The target is a bacterial protein annotated as containing a trigger factor C-terminal domain. Its binding site is mostly helical, mixing hydrophobic side chains with polar and charged ones.

Target sequence: MLQEIVIKANAEESIKPLVEAAIRNQLKTLQHGITRTKERIAEFEKRAGVSSQEFVESLKAGTIEETLETIDWNMELAALKLLEGQYHSLSEARID

Starting nanobody: EVQLVESGGGLVQAGGSLRLSCVASGITLSGNILAWYRQPPGNERDWVATILDEGGVYADSVKGRFTVSRDNAKNTLYLQMNSLEPEDTATYYCWDRDNNIWGQGTLVTVSS

Both chains are numbered sequentially, not by an antibody scheme. All structures here are computed, so every binding effect is a prediction rather than a measurement. Each mutant is compared with the parent, the best design so far, and changes always refer to the binder.

## Mutant 1

Q: Is L52S, in CDR2, worth making?

A: Probably, yes: a gain in binding is predicted. Leucine packs against target L82 and L83, whereas serine hydrogen-bonds to target Q86. The binder also shifts, bringing its I33 against L83 and its R45 against target L68 and D72, the latter through a salt bridge. Both the bond and the repositioning may help. L52S is carried forward.

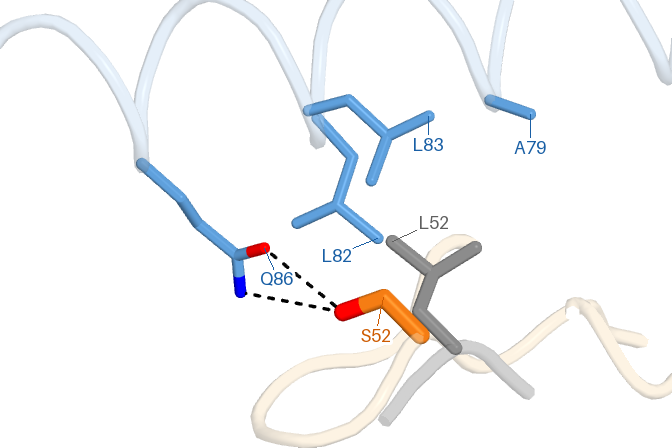
L52S near target A79, L82, L83 and Q86, with the old side chain gray, the new one orange and target residues blue. The close-ups each come from a single predicted structure, whose polar contacts are dashed; the discussion ignores those that don't recur across predictions.

## Mutant 2

Q: Summarise the binding consequence of T50W, in CDR2.

A: Greatly reduced predicted binding. Threonine rests against target M75, and with tryptophan the model cannot place the binder reliably. The large ring probably lacks room.

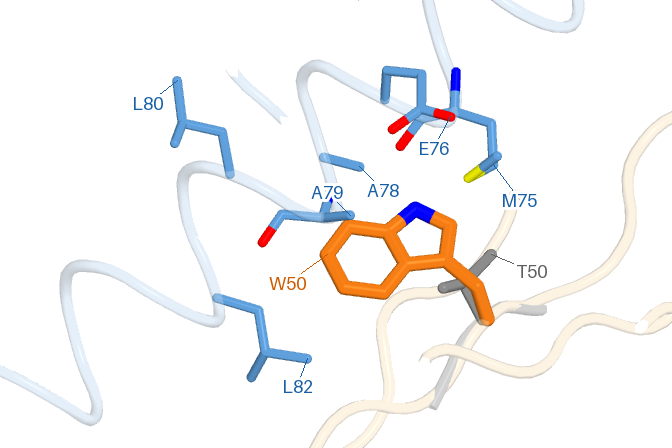
T50W laid onto the parent's pose, near target M75, A78, A79 and L82.

## Mutant 3

Q: How does D53E, in CDR2, change binding?

A: It sharply erodes predicted binding. Aspartate only grazes target Q26 and T29, yet the glutamate mutant has no dependable pose. Such faint contacts do not explain the loss.

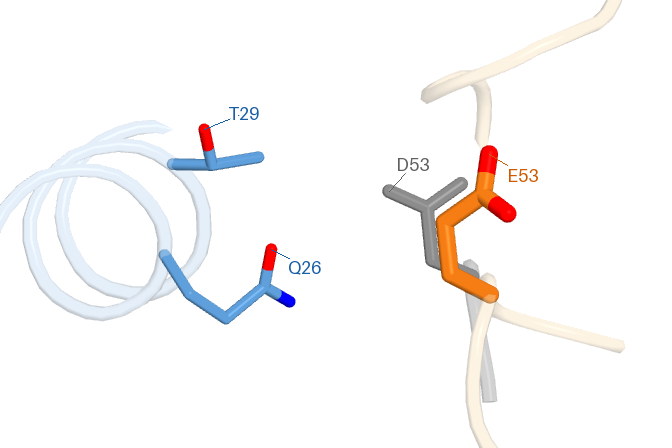
D53E beside target Q26 and T29.

## Mutant 4

Q: Would G31N/G55D pay off?

A: Probably, yes: a large gain is predicted. In CDR1, N31 skims target T29 just as glycine does. In CDR2, D55 turns a glancing contact with target L82 and Q86 into a hydrogen bond to Q86, whose amide suits a carboxylate partner. Binder S52 adds packing on L82 and a backbone bond to Q86, and binder E44 meets target L68. The two changes share the credit, and both enter the parent.

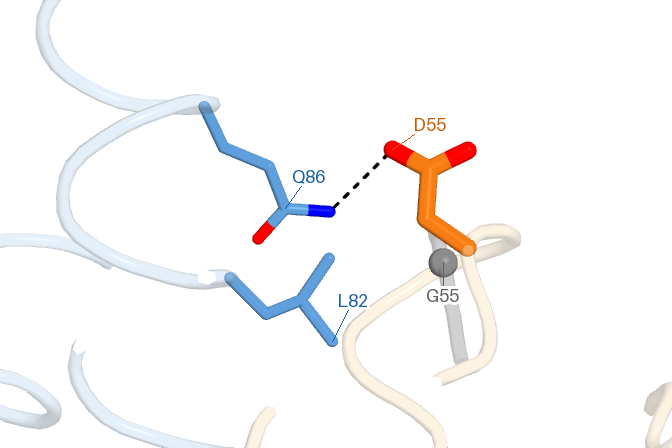
G55D beside target L82 and Q86.

## Mutant 5

Q: Sum up what N32H, in CDR1, does to binding.

A: Reduced binding is expected. Asparagine hydrogen-bonds to the backbone of target T29 and touches target L83, while histidine holds no lasting contact. The ring may not reproduce the compact amide's geometry.

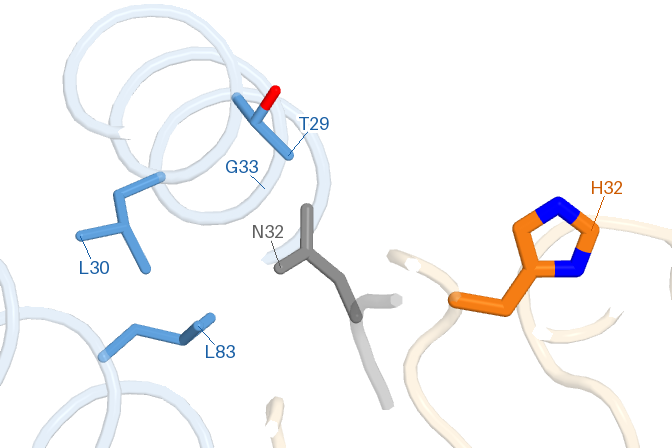
N32H near target T29, L30, G33 and L83.

## Mutant 6

Q: Explain briefly how N32Q/D53L/R97N changes binding.

A: It severely weakens modelled binding, leaving no reliable pose. In the parent, N32 bonds to target T29 and D53 to target Q26. R97, in CDR3, hydrogen-bonds to target T37, lies against target R40 and forms a salt bridge with target E76. All three are disturbed, so none can be singled out.

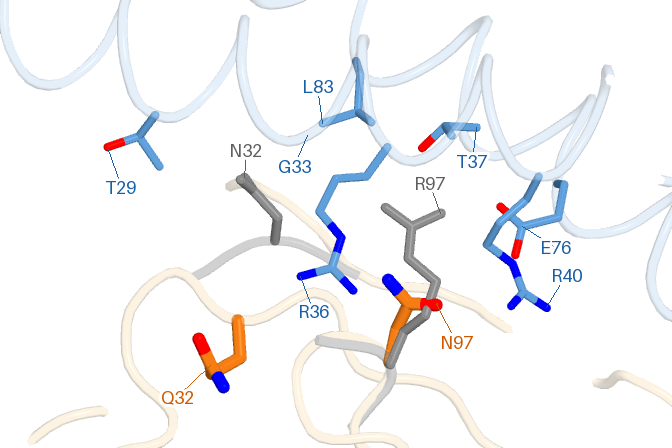
R97N and N32Q laid onto the parent's pose, near target T29, T37, R40, E76 and L83.

## Mutant 7

Q: Is S52I/R97G worth it?

A: Probably not; binding is predicted to fall steeply, and the binder's placement becomes uncertain. Isoleucine lacks the hydroxyl that bonds to target Q86, and glycine has nothing to reach target T37 or E76. Either loss could be responsible.

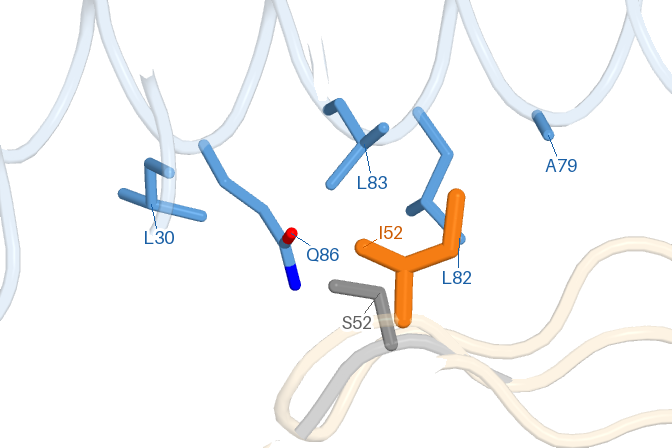
S52I laid onto the parent's pose, near target A79, L82, L83 and Q86.

## Mutant 8

Q: Summarise the effect of S52H.

A: Essentially unaltered predicted binding. Histidine keeps both the side-chain and backbone bonds to target Q86, and leans on target L83 instead of L82. Binder N31, D55 and R97 pick up contacts without a net benefit. A larger residue apparently fits if it still bonds to Q86. The parent keeps serine.

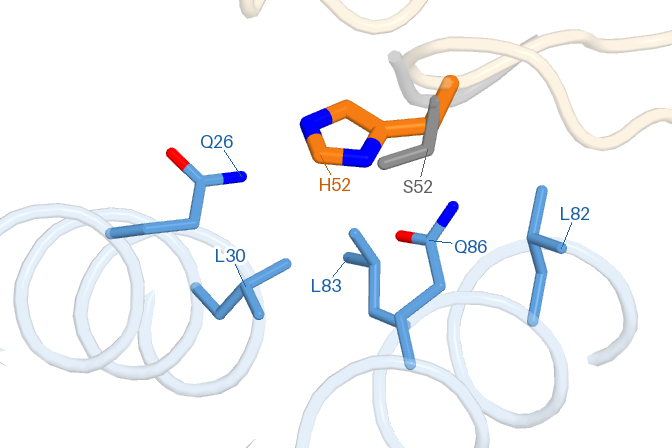
S52H near target L82, L83 and Q86.

## Mutant 9

Q: How does I33V/D53N/N99S affect binding?

A: It boosts predicted binding. In CDR1, isoleucine packs on target A79 and L83, whereas valine meets target M75. N53 keeps the bond to target Q26 and adds one to Q86, plausibly because an amide can both donate and accept. CDR3 position 99 has no steady contact before or after, and binder E44 leaves target L68. No change is isolated, and all three are carried forward.

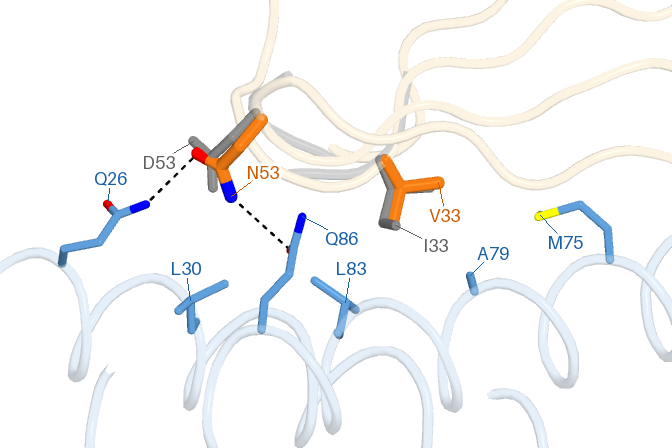
D53N and I33V near target Q26, M75, A79, L83 and Q86.

## Mutant 10

Q: Is N31S/W95M/R97A a good trade?

A: Probably not; a large loss is predicted, with no trustworthy pose. N31 only brushes the target, but W95, in CDR3, packs on target M75, and alanine cannot replace R97's bonds to target T37 and E76. The CDR3 changes are the likelier causes.

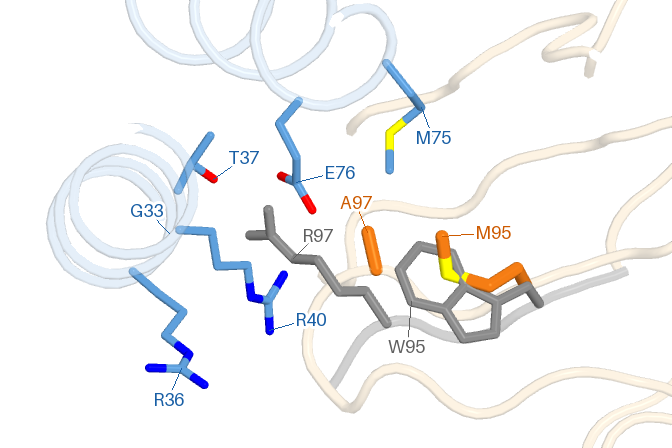
R97A and W95M near target T37, R40, M75 and E76.

## Mutant 11

Q: What is the binding consequence of N32Y/R97F?

A: Much weaker predicted binding. Tyrosine packs on target T29 and G33 but loses the bond to T29's backbone. Phenylalanine touches target R36 and E76 and bonds to R36 through the backbone, but forfeits the salt bridge and the T37 bond. Binder V33 and T50 also leave target M75. Aromatic packing seems a poor substitute for these polar contacts.

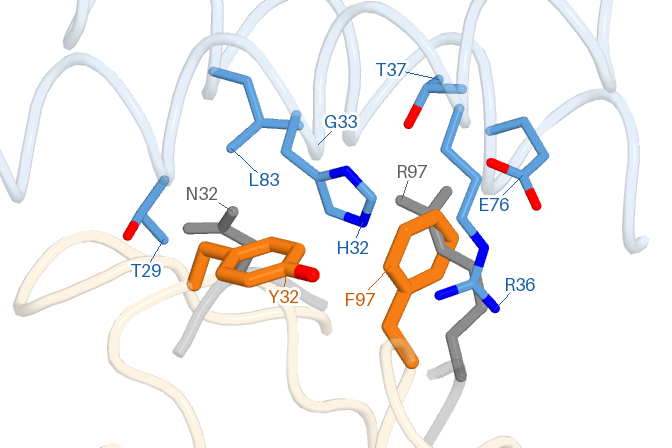
R97F and N32Y near target T29, G33, R36, T37 and E76.

## Mutant 12

Q: What does V57L/R97Q do?

A: It badly erodes expected binding, and no convincing pose emerges. Leucine may crowd the spot where CDR2's V57 meets target A78 and L82. Glutamine can hydrogen-bond but has no charge to pair with target E76. The two effects cannot be separated.

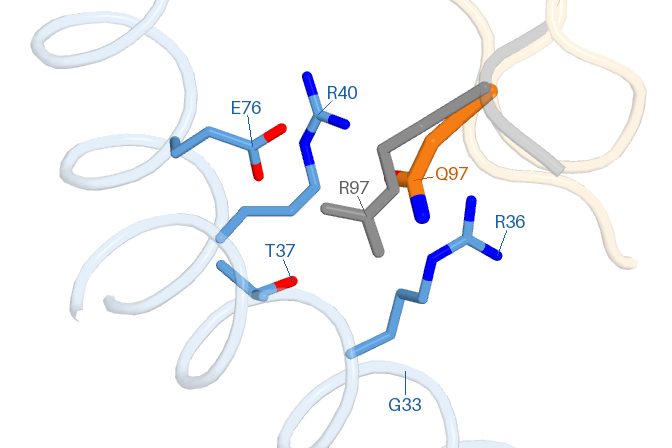
R97Q laid onto the parent's pose, near target G33, R36, T37, R40 and E76.

## Mutant 13

Q: Would V33I/D55S be worthwhile?

A: Probably not; binding is predicted to fall. Position 33 trades target M75 for L83, which binder N32 stops touching. The shorter S55 only grazes target L82 and Q86, losing aspartate's hydrogen bond. Binder E44 regains target L68, evidently without making up the difference. Either change may contribute.

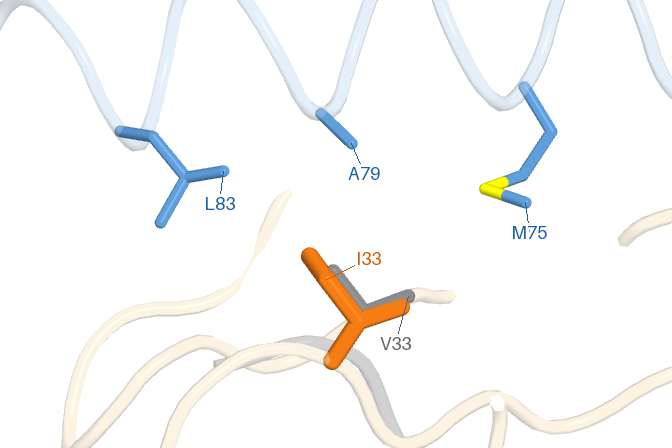
V33I near target M75, A79 and L83.

## Mutant 14

Q: Summarise the outcome of D55W/W95V.

A: Greatly reduced modelled binding, without a settled pose. A bulky ring replaces the carboxylate bonded to target Q86, while small valine replaces the ring against target M75. Crowding at one position or a gap at the other could be the cause.

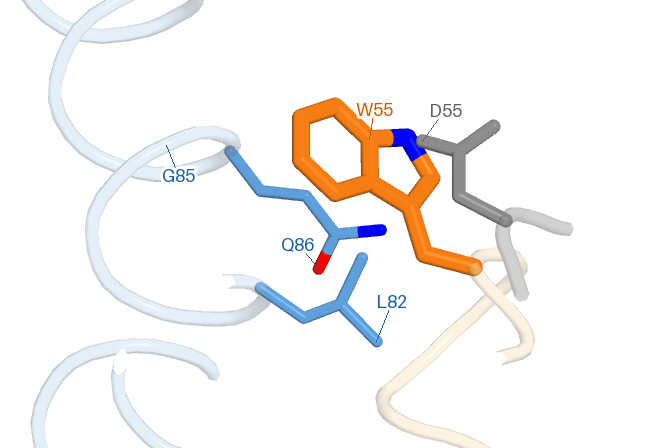
D55W near target L82, G85 and Q86.

## Mutant 15

Q: Explain how R97S changes binding.

A: It sharply erodes predicted binding, and the model finds no firm placement. This mutant isolates R97, which bonds to target T37 and the G33 backbone and pairs with target E76. Its length and charge apparently outweigh any repulsion from target R36 and R40, consistent with the steep losses in every other mutant lacking it.

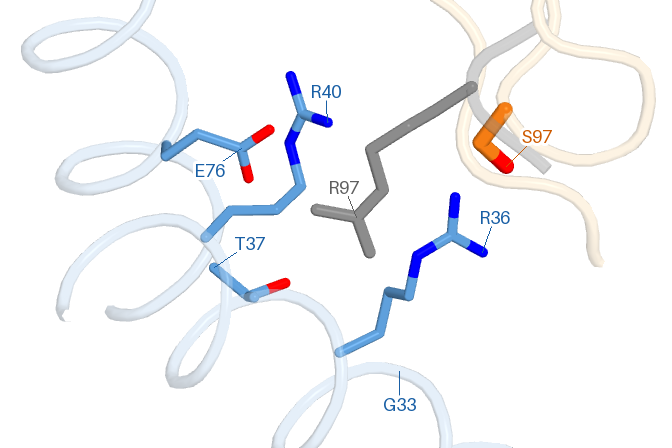
R97S laid onto the parent's pose, near target G33, R36, T37, R40 and E76.

## Mutant 16

Q: Is returning to leucine with S52L worth it?

A: Probably not; a large drop is predicted. Leucine packs on target L82, L83 and Q86 and keeps the backbone bond to Q86, but loses the side-chain bond. Binder N31 gains contacts with target Q26 and T29, while N32 and V33 lose theirs. Leucine seems to unsettle CDR1 as well.

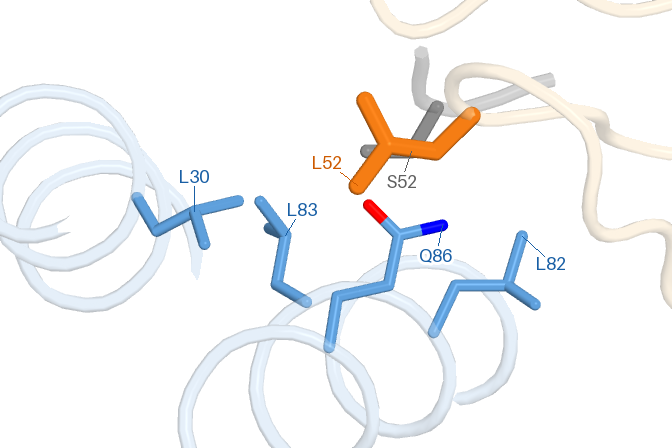
S52L near target L30, L82, L83 and Q86.

## Mutant 17

Q: Sum up the effect of S52A.

A: Reduced predicted binding. Alanine packs on target A79, L82 and L83 and retains the backbone bond to Q86, while binder N32 and D55 add packing. The missing hydroxyl probably matters more: serine and histidine both bond to Q86 through their side chains, and both outperform alanine and leucine.

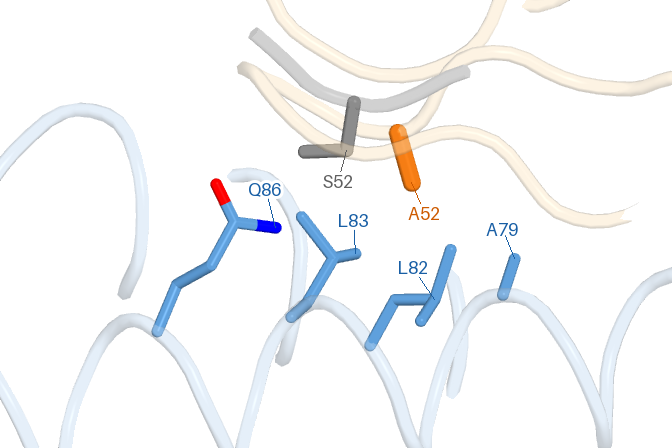
S52A near target A79, L82, L83 and Q86.

## What the target wants

The best design is mutant 9, carrying G31N/I33V/L52S/D53N/G55D/N99S. It has a confidently modelled interface and is predicted to bind far better than the start.

Final sequence: EVQLVESGGGLVQAGGSLRLSCVASGITLSNNVLAWYRQPPGNERDWVATISNEDGVYADSVKGRFTVSRDNAKNTLYLQMNSLEPEDTATYYCWDRDSNIWGQGTLVTVSS

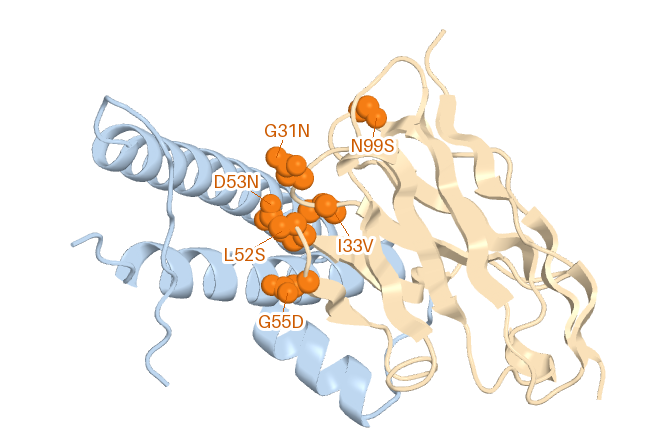
The final complex, with the target pale blue, the binder pale orange and side chains that differ from the start as orange spheres.

The predictions favor a hydrophobic centre with polar edges. Binder V33, W47, T50 and W95 cover target M75, and V57 rests on target A78 and L82. Target Q86 calls for hydrogen-bonding side chains, supplied by S52, N53 and D55, although the last two are never introduced alone. Binder N32 offers a compact amide to the backbone of target T29, and R97 provides a long, positive side chain for target T37 and E76. Binder Y37 bonds to target D72 and D98 pairs with target R36, though neither is varied.

The predictions argue against replacing R97, placing a nonpolar residue at 52, or using rings at 32, tryptophan at 50 or glutamate at 53. At the polar edges, they favor keeping hydrogen bonds over adding packing.